Fitting an antibody to a charged face of the RelE toxin

A charged protein surface is awkward to bind. Water already serves its side chains well, so a binder that covers them must supply hydrogen bonds and countercharges in return. This site on the addiction module toxin RelE, from Bacteroidota, mixed glutamates and aspartate with lysines, arginines and a few nonpolar residues across helices, strands and loops.

The target sequence: MSFSISTLPLFDKQAKRLAKKYPSIKNDLAELIEKLADEPEQGTALGNGFYKIRLAIASKGKGKSGGARVITYVKVAHNNVYLTSIFDKSEKSTITDKELEQIFKLVP

The starting antibody Fv: VH: QVQLVQSGAEVKKPGASVKVSCKAFGYKFTRFNLHWVRQAPGQGLEWVGWINPYNGRTNYAQKFQGRVTMTRDTSISTAYMELSRLRSDDTAVYYCARLKTLFDDDDDEDYWGQGTMVTVSS VL: DIQMTQSPSSVSASVGDRVTIACRASQSISNWLNWYQQRPGKAPQLLIYAASNLQSGVPSRFSGSGSGTDFTLTINSLQPEDFATYYCQQTKKTPWTFGGGTKLEIK

Co-folded model of the target and the binder:
Amino acid sequence: MSFSISTLPLFDKQAKRLAKKYPSIKNDLAELIEKLADEPEQGTALGNGFYKIRLAIASKGKGKSGGARVITYVKVAHNNVYLTSIFDKSEKSTITDKELEQIFKLVP
Amino acid sequence: QVQLVQSGAEVKKPGASVKVSCKAFGYKFTRFNLHWVRQAPGQGLEWVGWINPYNGRTNYAQKFQGRVTMTRDTSISTAYMELSRLRSDDTAVYYCARLKTLFDDDDDEDYWGQGTMVTVSS
Amino acid sequence: DIQMTQSPSSVSASVGDRVTIACRASQSISNWLNWYQQRPGKAPQLLIYAASNLQSGVPSRFSGSGSGTDFTLTINSLQPEDFATYYCQQTKKTPWTFGGGTKLEIK
Repeated sequence: MSFSISTLPLFDKQAKRLAKKYPSIKNDLAELIEKLADEPEQGTALGNGFYKIRLAIASKGKGKSGGARVITYVKVAHNNVYLTSIFDKSEKSTITDKELEQIFKLVP
Repeated sequence: QVQLVQSGAEVKKPGASVKVSCKAFGYKFTRFNLHWVRQAPGQGLEWVGWINPYNGRTNYAQKFQGRVTMTRDTSISTAYMELSRLRSDDTAVYYCARLKTLFDDDDDEDYWGQGTMVTVSS
Repeated sequence: DIQMTQSPSSVSASVGDRVTIACRASQSISNWLNWYQQRPGKAPQLLIYAASNLQSGVPSRFSGSGSGTDFTLTINSLQPEDFATYYCQQTKKTPWTFGGGTKLEIK
């Protein structure tokens, strides 16, 4: 069964900013979105339906610099995955439980 | 260090069931899917399925659907694979594995259990 | 299910030789392909992930190439420890199917 992929306004803003810095971001995300539609529970489970996914950024170069992280929320009962946040690992090392609580309030 | 330790070898008759355990050490058990892969003697690798230990969701290869059940007990960091209505062609080494994906955070290695030989003979 | 066809099924080679092993997917898997090495009596070990990325600790004589449906594992200057069975595996869609394997034997 295929999952629908949606984004939060927070994610859209963050992705737009990263796309200016890293031109490959749209294509990098497209590969992830295709995978999530089939296997939605990718990455490391953070609890309460949240996952943290490592996304390699092709235009960032081979050194990787940790790539980006995508935070998803998986609503299994509704076959929906929300892309809630994306950040450059070199600019932000991790996401806190408090941040996840705030993000959860924004999920429809 | 990460380690997956499996239960010992089993000898079963056709029609019986077998339950293999896989105990995880050295990482947070609920954060990563655990895969089961089997290999009949002299044959190739065959993916059986995975379990998400966080929520218990599973995905089985169609060949095993209806005969395999994967479960876990998070209190002891242990996954189980049960295969029912055994046939002689189920004779194989059964591995549990934490398989690397490109989407896992900073972890860049696979981890495999030592394997459990299951022999089905009349 | 995505079928993975590996060729050849076996190859005889000498230390120092260059060997290539092919793997073909029944539909596009982008670059979501792994290569494994398995020595007798041992669990498989990851060599290459995402078609071309060398796993940490794997010698540089191993390389992978390809995308879409056609993939190649190349071993340059074979060493005695390289005589093993090699498997490709796709990770794009469940079930995560393996190729049939290529047994590399000493000539």

Every structure and binding effect described here was computed, not measured. Residues are numbered sequentially along each chain, without an antibody numbering scheme, and the binder's are marked VH or VL. Each mutant was made from the running best and compared with it.

Computed against the starting design, VH R57K/D106E was strongly negative for binding. VH R57 had lain against target E41 and V76, forming a salt bridge with the glutamate, while VH D106 had paired with target K89. Both replacements preserved charge, yet the mutant could not be placed reliably on the target. Side-chain reach and shape may have mattered, though neither change could be blamed alone.

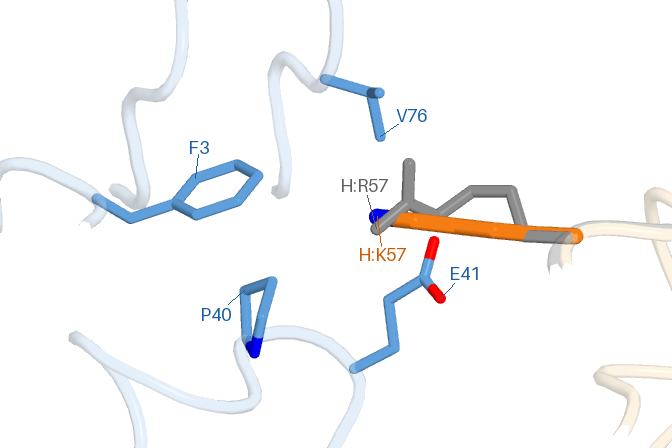
VH R57K laid onto the earlier design's pose near target E41 and V76, with the old side chain gray, the new one orange and the target's residues blue. In every panel, a dashed line is a polar contact in that particular model; the text counts only contacts that most of the models share.

Predicted affinity following VH F103Y turned out higher. In CDR-H3, the phenylalanine had nestled against target L32, K35, Q42 and I53, with a backbone-to-backbone hydrogen bond to target R54. Tyrosine kept all of this, so the contacts did not explain the gain, although a hydroxyl might suit such partly polar surroundings. This mutant became the running best.

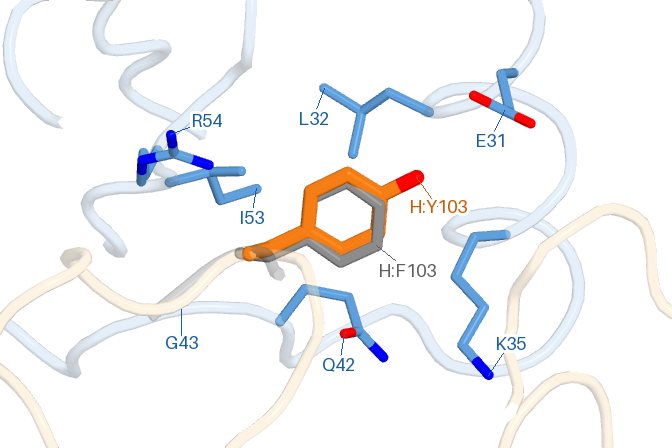
VH F103Y among target L32, K35, Q42, I53 and R54.

The modelled effect of VH Y54L on affinity was beneficial. This CDR-H2 tyrosine had rested on target G47 and hydrogen-bonded to the backbone of target N48 and G49, whereas leucine only grazed target A45 and Y51. Hydrogen bonds shifted elsewhere: VH R31 traded target A45 for T44, VH N52 released target Y51, and VL T94 engaged target D38. The benefit may have come from that wider resettling. The leucine was carried forward.

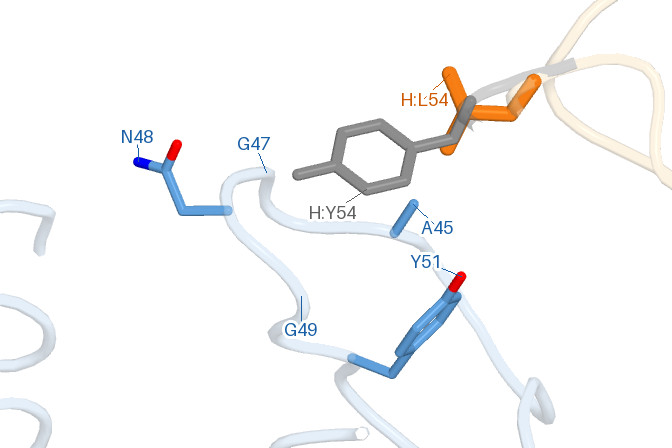
VH Y54L beside target A45, G47, N48, G49 and Y51.

Set against the running best, VH L102Y was computed to be negative for binding. The CDR-H3 leucine had only brushed target R54 and K64. Tyrosine made a backbone hydrogen bond to that arginine, but the salt bridge from VL K92 to target E34 disappeared, along with hydrogen bonds to target T44 and D38. Accommodating the ring probably cost more than it returned.

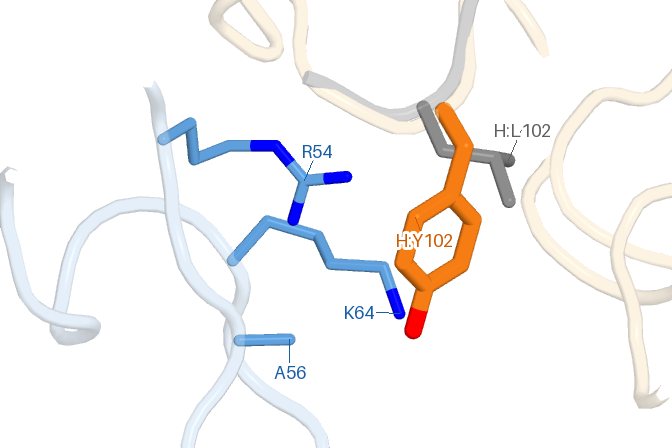
VH L102Y near target R54, A56 and K64.

With VH D104S, expected affinity came out lower. The CDR-H3 aspartate had hydrogen-bonded to target T44, while the shorter, neutral serine merely skimmed target R54. Bonds from VH R31 to target T44 and VL T94 to target D38 also went. The gains, including a salt bridge from VH D106 to target R54, apparently did not compensate.

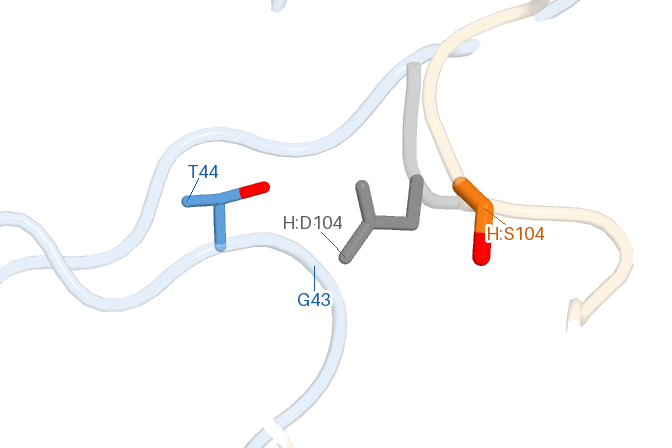
VH D104S beside target G43 and T44.

The predicted effect of VL W96Y on affinity was severely detrimental. The CDR-L3 tryptophan had both pressed against target E39 and hydrogen-bonded to it. Tyrosine can also donate to a carboxylate, but from a different position on a smaller ring system, which may have fitted poorly in this design. No dependable bound structure emerged to check that idea.

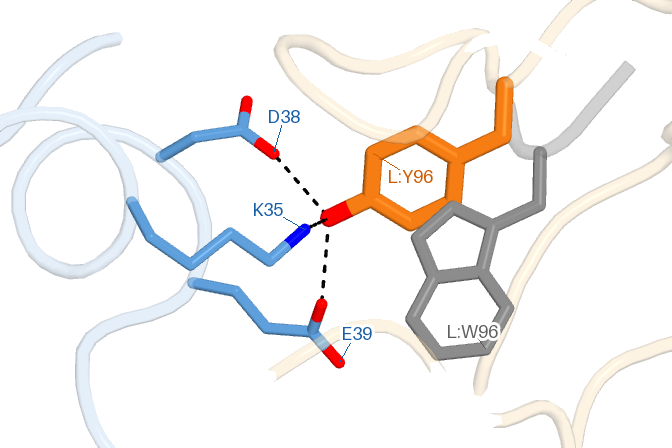
VL W96Y with target K35, D38 and E39.

In the computed comparison, VH N52K/R57Y was strongly negative for binding. Both original CDR-H2 residues had held target E41, the asparagine by a hydrogen bond and the arginine by a salt bridge. The mutant's placement was too uncertain to read contacts from, but the result suggested that a positive charge elsewhere in the loop could not stand in for that arrangement.

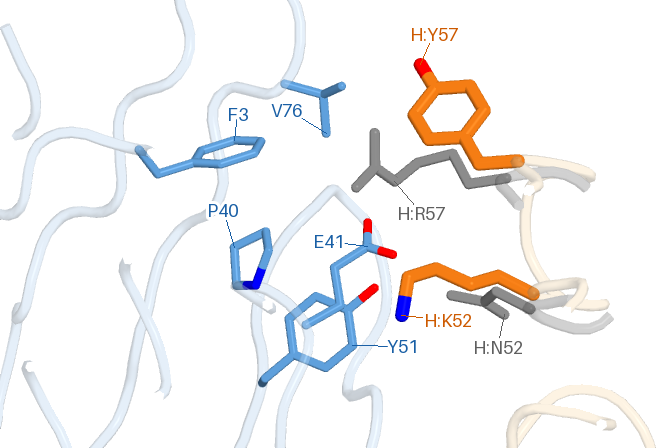
VH N52K/R57Y near target E41, Y51 and V76.

Modelled affinity after VH L102K/VL W32N turned out higher. At VH 102, a loosely engaged leucine gave way to a lysine that formed a salt bridge with target E31. In CDR-L1, a tryptophan leaning on target K35 became an asparagine that hydrogen-bonded to the same E31. VH D106 also paired with target R54. Giving the helix glutamate polar partners plausibly helped, though the replacements' separate shares were unknown. Both joined the running best.

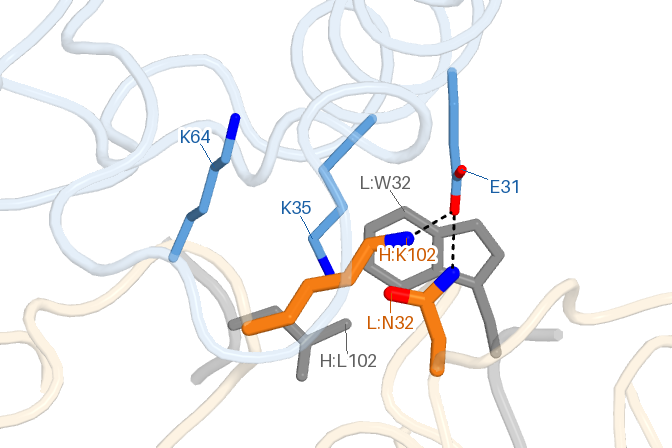
VH L102K/VL W32N with target E31, K35 and K64.

For VH N52K/R57V, the expected effect on affinity was detrimental. Lysine lay against target E41 without the asparagine's hydrogen bond. Valine made no lasting contact, giving up the arginine's salt bridge to target E41 and its packing against target F3 and V76. VL W96 lost its hydrogen bond to target E39 as well, suggesting a looser hold along this acidic loop.

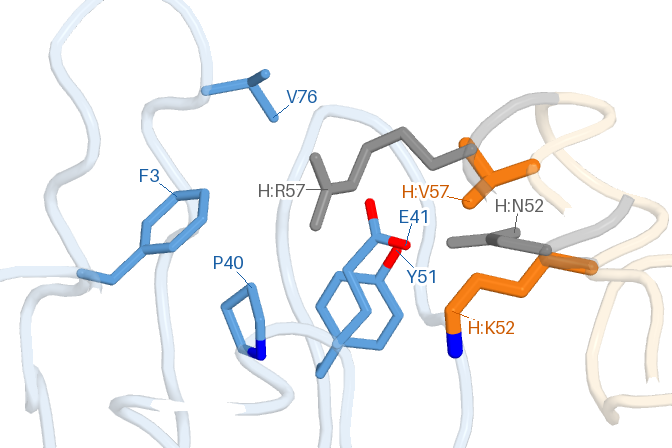
VH N52K/R57V near target F3, E41, Y51 and V76.

Computed against the running best, VH R57Q/VL N31D was negative for binding. Neutral glutamine maintained none of the arginine's contacts, and neighbouring hydrogen bonds to target E39 and E41 vanished. In CDR-L1, an asparagine at the fringe of target E31 became an aspartate, bringing like charges together. Lost attraction, added repulsion or both could have been responsible.

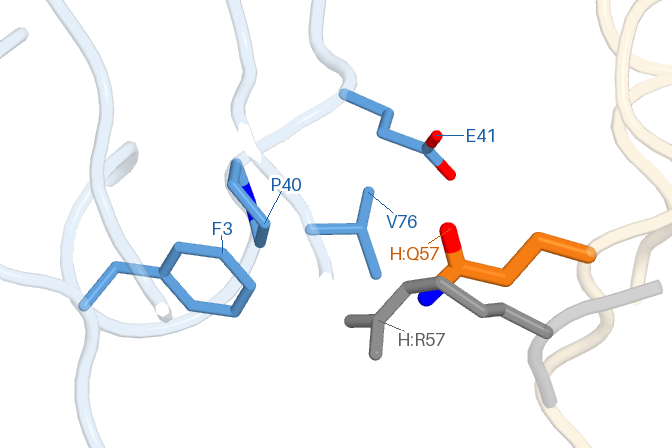
VH R57Q beside target F3, P40, E41 and V76.

Predicted affinity following VL T91G/T94S was essentially unchanged. Glycine at VL 91 kept the hydrogen bond to target K35, which came from the backbone and needed no side chain. At VL 94, serine exchanged threonine's backbone bond to target D38 and packing against target E39 for a hydrogen bond to that glutamate. The trade looked roughly even, and both threonines stayed.

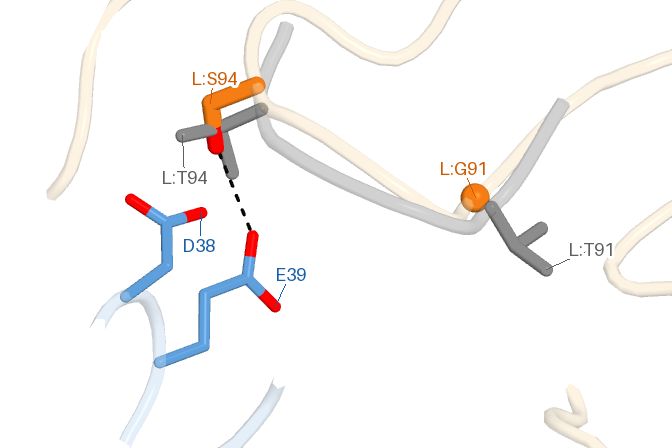
VL T91G/T94S near target D38 and E39.

The computed effect of VH N33Q/VL W96Y on affinity was beneficial. The tyrosine preserved the tryptophan's contacts with target E39 and added a hydrogen bond to target K35. In CDR-H1, glutamine just reached target E41, where asparagine had made no consistent contact, and VH W50 gained a hydrogen bond to target E39. VL W96Y alone had fared very badly, so its value appeared to depend on context, whether the new glutamine or the intervening VH L102K/VL W32N. Both new replacements were kept.

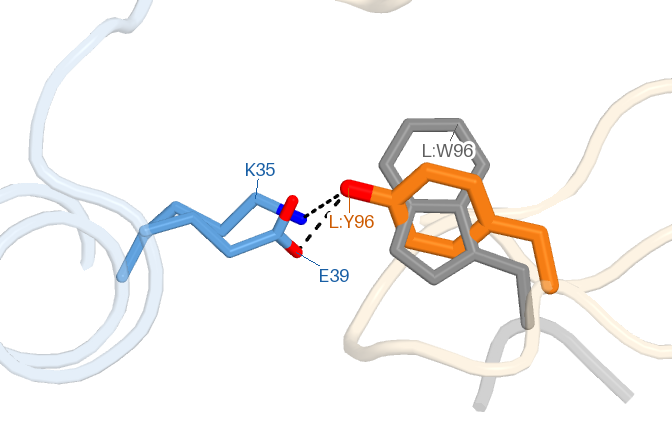
VL W96Y with target K35 and E39.

Relative to this new running best, VH Y103I was predicted to be strongly negative for binding. Isoleucine still touched target L32 and K35, but lost target I53 and the backbone pairing with target R54, bonding to target Q42 instead. The antibody shifted, and VH R31 came away from target T44 and A45. A flat aromatic ring seemed to seat the loop in a way that a branched aliphatic group could not.

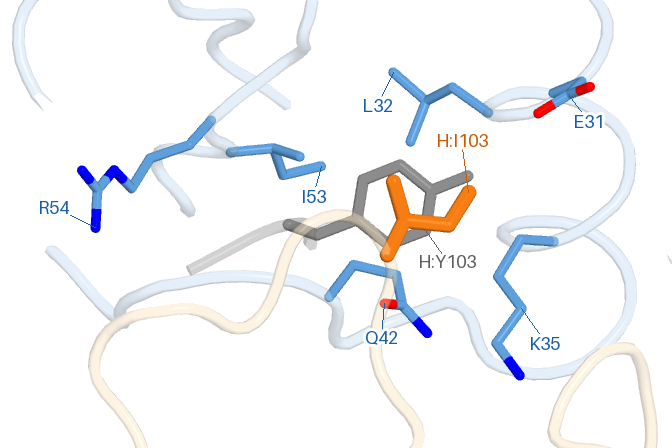
VH Y103I among target L32, K35, Q42, I53 and R54.

After VL K93R, modelled affinity came out about the same. The CDR-L3 lysine had made only glancing contact with target K35, D38 and E39, whereas arginine formed a salt bridge with target E34. That attraction may only have repaid the cost of shedding water and immobilizing a flexible side chain. The replacement was not retained.

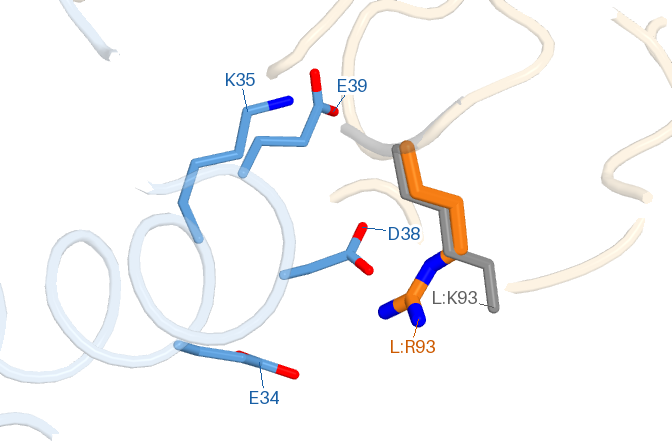
VL K93R near target E34, K35, D38 and E39.

The expected effect of VH Y103F/VL Y96W, which restored the starting residues at both positions, was detrimental to affinity. Phenylalanine matched the tyrosine's contacts at VH 103. Tryptophan at VL 96 held target E39 but lacked the bond to target K35, and VH W50 lost its bond to target E39. New backbone bonds involving target E39 and E41 apparently fell short of making up the difference, and either reversal could have contributed.

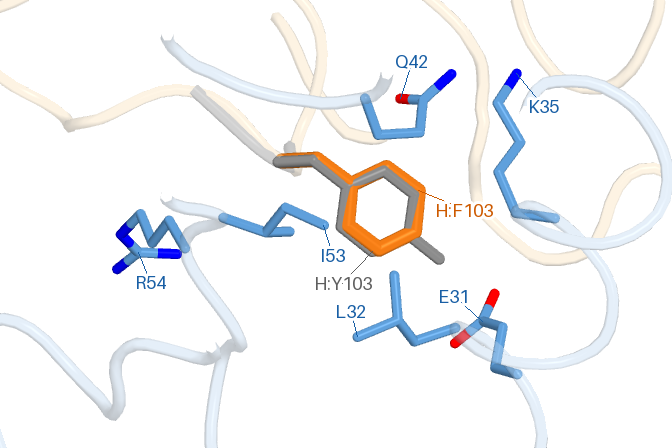
VH Y103F among target L32, K35, I53 and R54.

Computed against the running best, VH N52R/D105E was negative for binding. The asparagine had hydrogen-bonded to target E41 and Y51; arginine instead lay against them and bonded to the backbone of target E41 and G43. Glutamate at VH 105 preserved the salt bridge with target R69. Losing the compact amide's bonds was a plausible cause, although the longer acid might also have carried a cost.

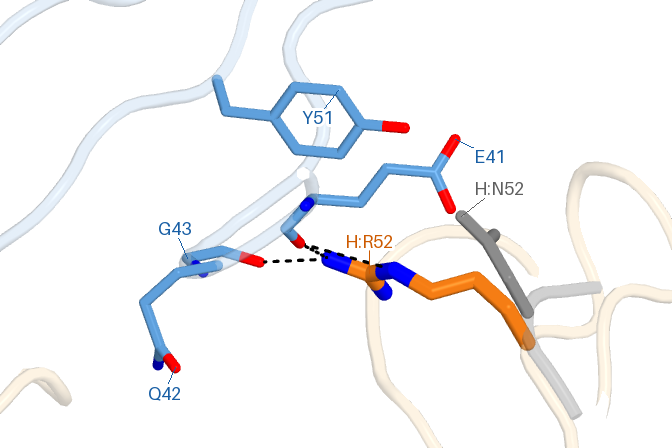
VH N52R beside target E41, Q42, G43 and Y51.

The best design overall carried VH N33Q/Y54L/L102K/F103Y and VL W32N/W96Y. It was predicted to bind far better than the start, and its interface was modelled with confidence.

Its sequence: VH: QVQLVQSGAEVKKPGASVKVSCKAFGYKFTRFQLHWVRQAPGQGLEWVGWINPLNGRTNYAQKFQGRVTMTRDTSISTAYMELSRLRSDDTAVYYCARLKTKYDDDDDEDYWGQGTMVTVSS VL: DIQMTQSPSSVSASVGDRVTIACRASQSISNNLNWYQQRPGKAPQLLIYAASNLQSGVPSRFSGSGSGTDFTLTINSLQPEDFATYYCQQTKKTPYTFGGGTKLEIK

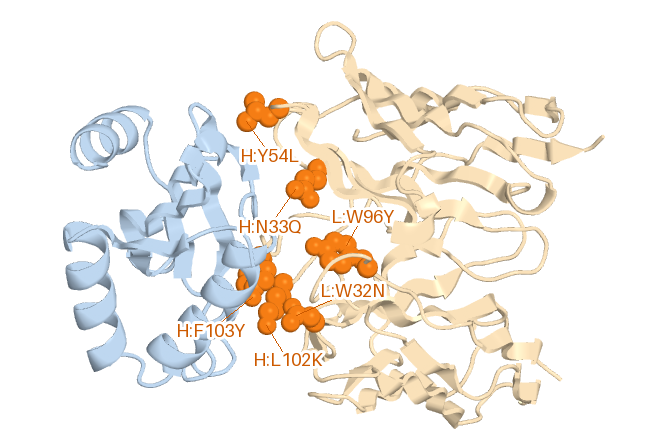
The whole final complex, with the target pale blue, the binder pale orange and the side chains that differ from the start as orange spheres.

The predictions favored an aromatic ring at VH 103, preferably tyrosine, lying against target L32, K35 and I53 with its backbone paired to target R54. Around it, they favored donors and positive charges for the target's glutamates: VH K102 and VL N32 for E31, VL K92 for E34, VH W50 and VL Y96 for E39, and VH N52, N55 and R57 for E41. Tyrosine at VL 96 was favored only in the later design containing VH Q33. Aspartates at VH 105 and 106 met target R69 and R54, while aspartate outperformed serine at VH 104 and leucine outperformed tyrosine at VH 54.

The modelled results argued against isoleucine at VH 103, tyrosine at VH 102 and, less certainly, an acid beside target E31. Every mutant that disturbed VH N52 or R57 lost predicted affinity, although neither was ever changed alone. There was more latitude at VL 91, 93 and 94, where the replacements tried made little predicted difference even when they added a salt bridge.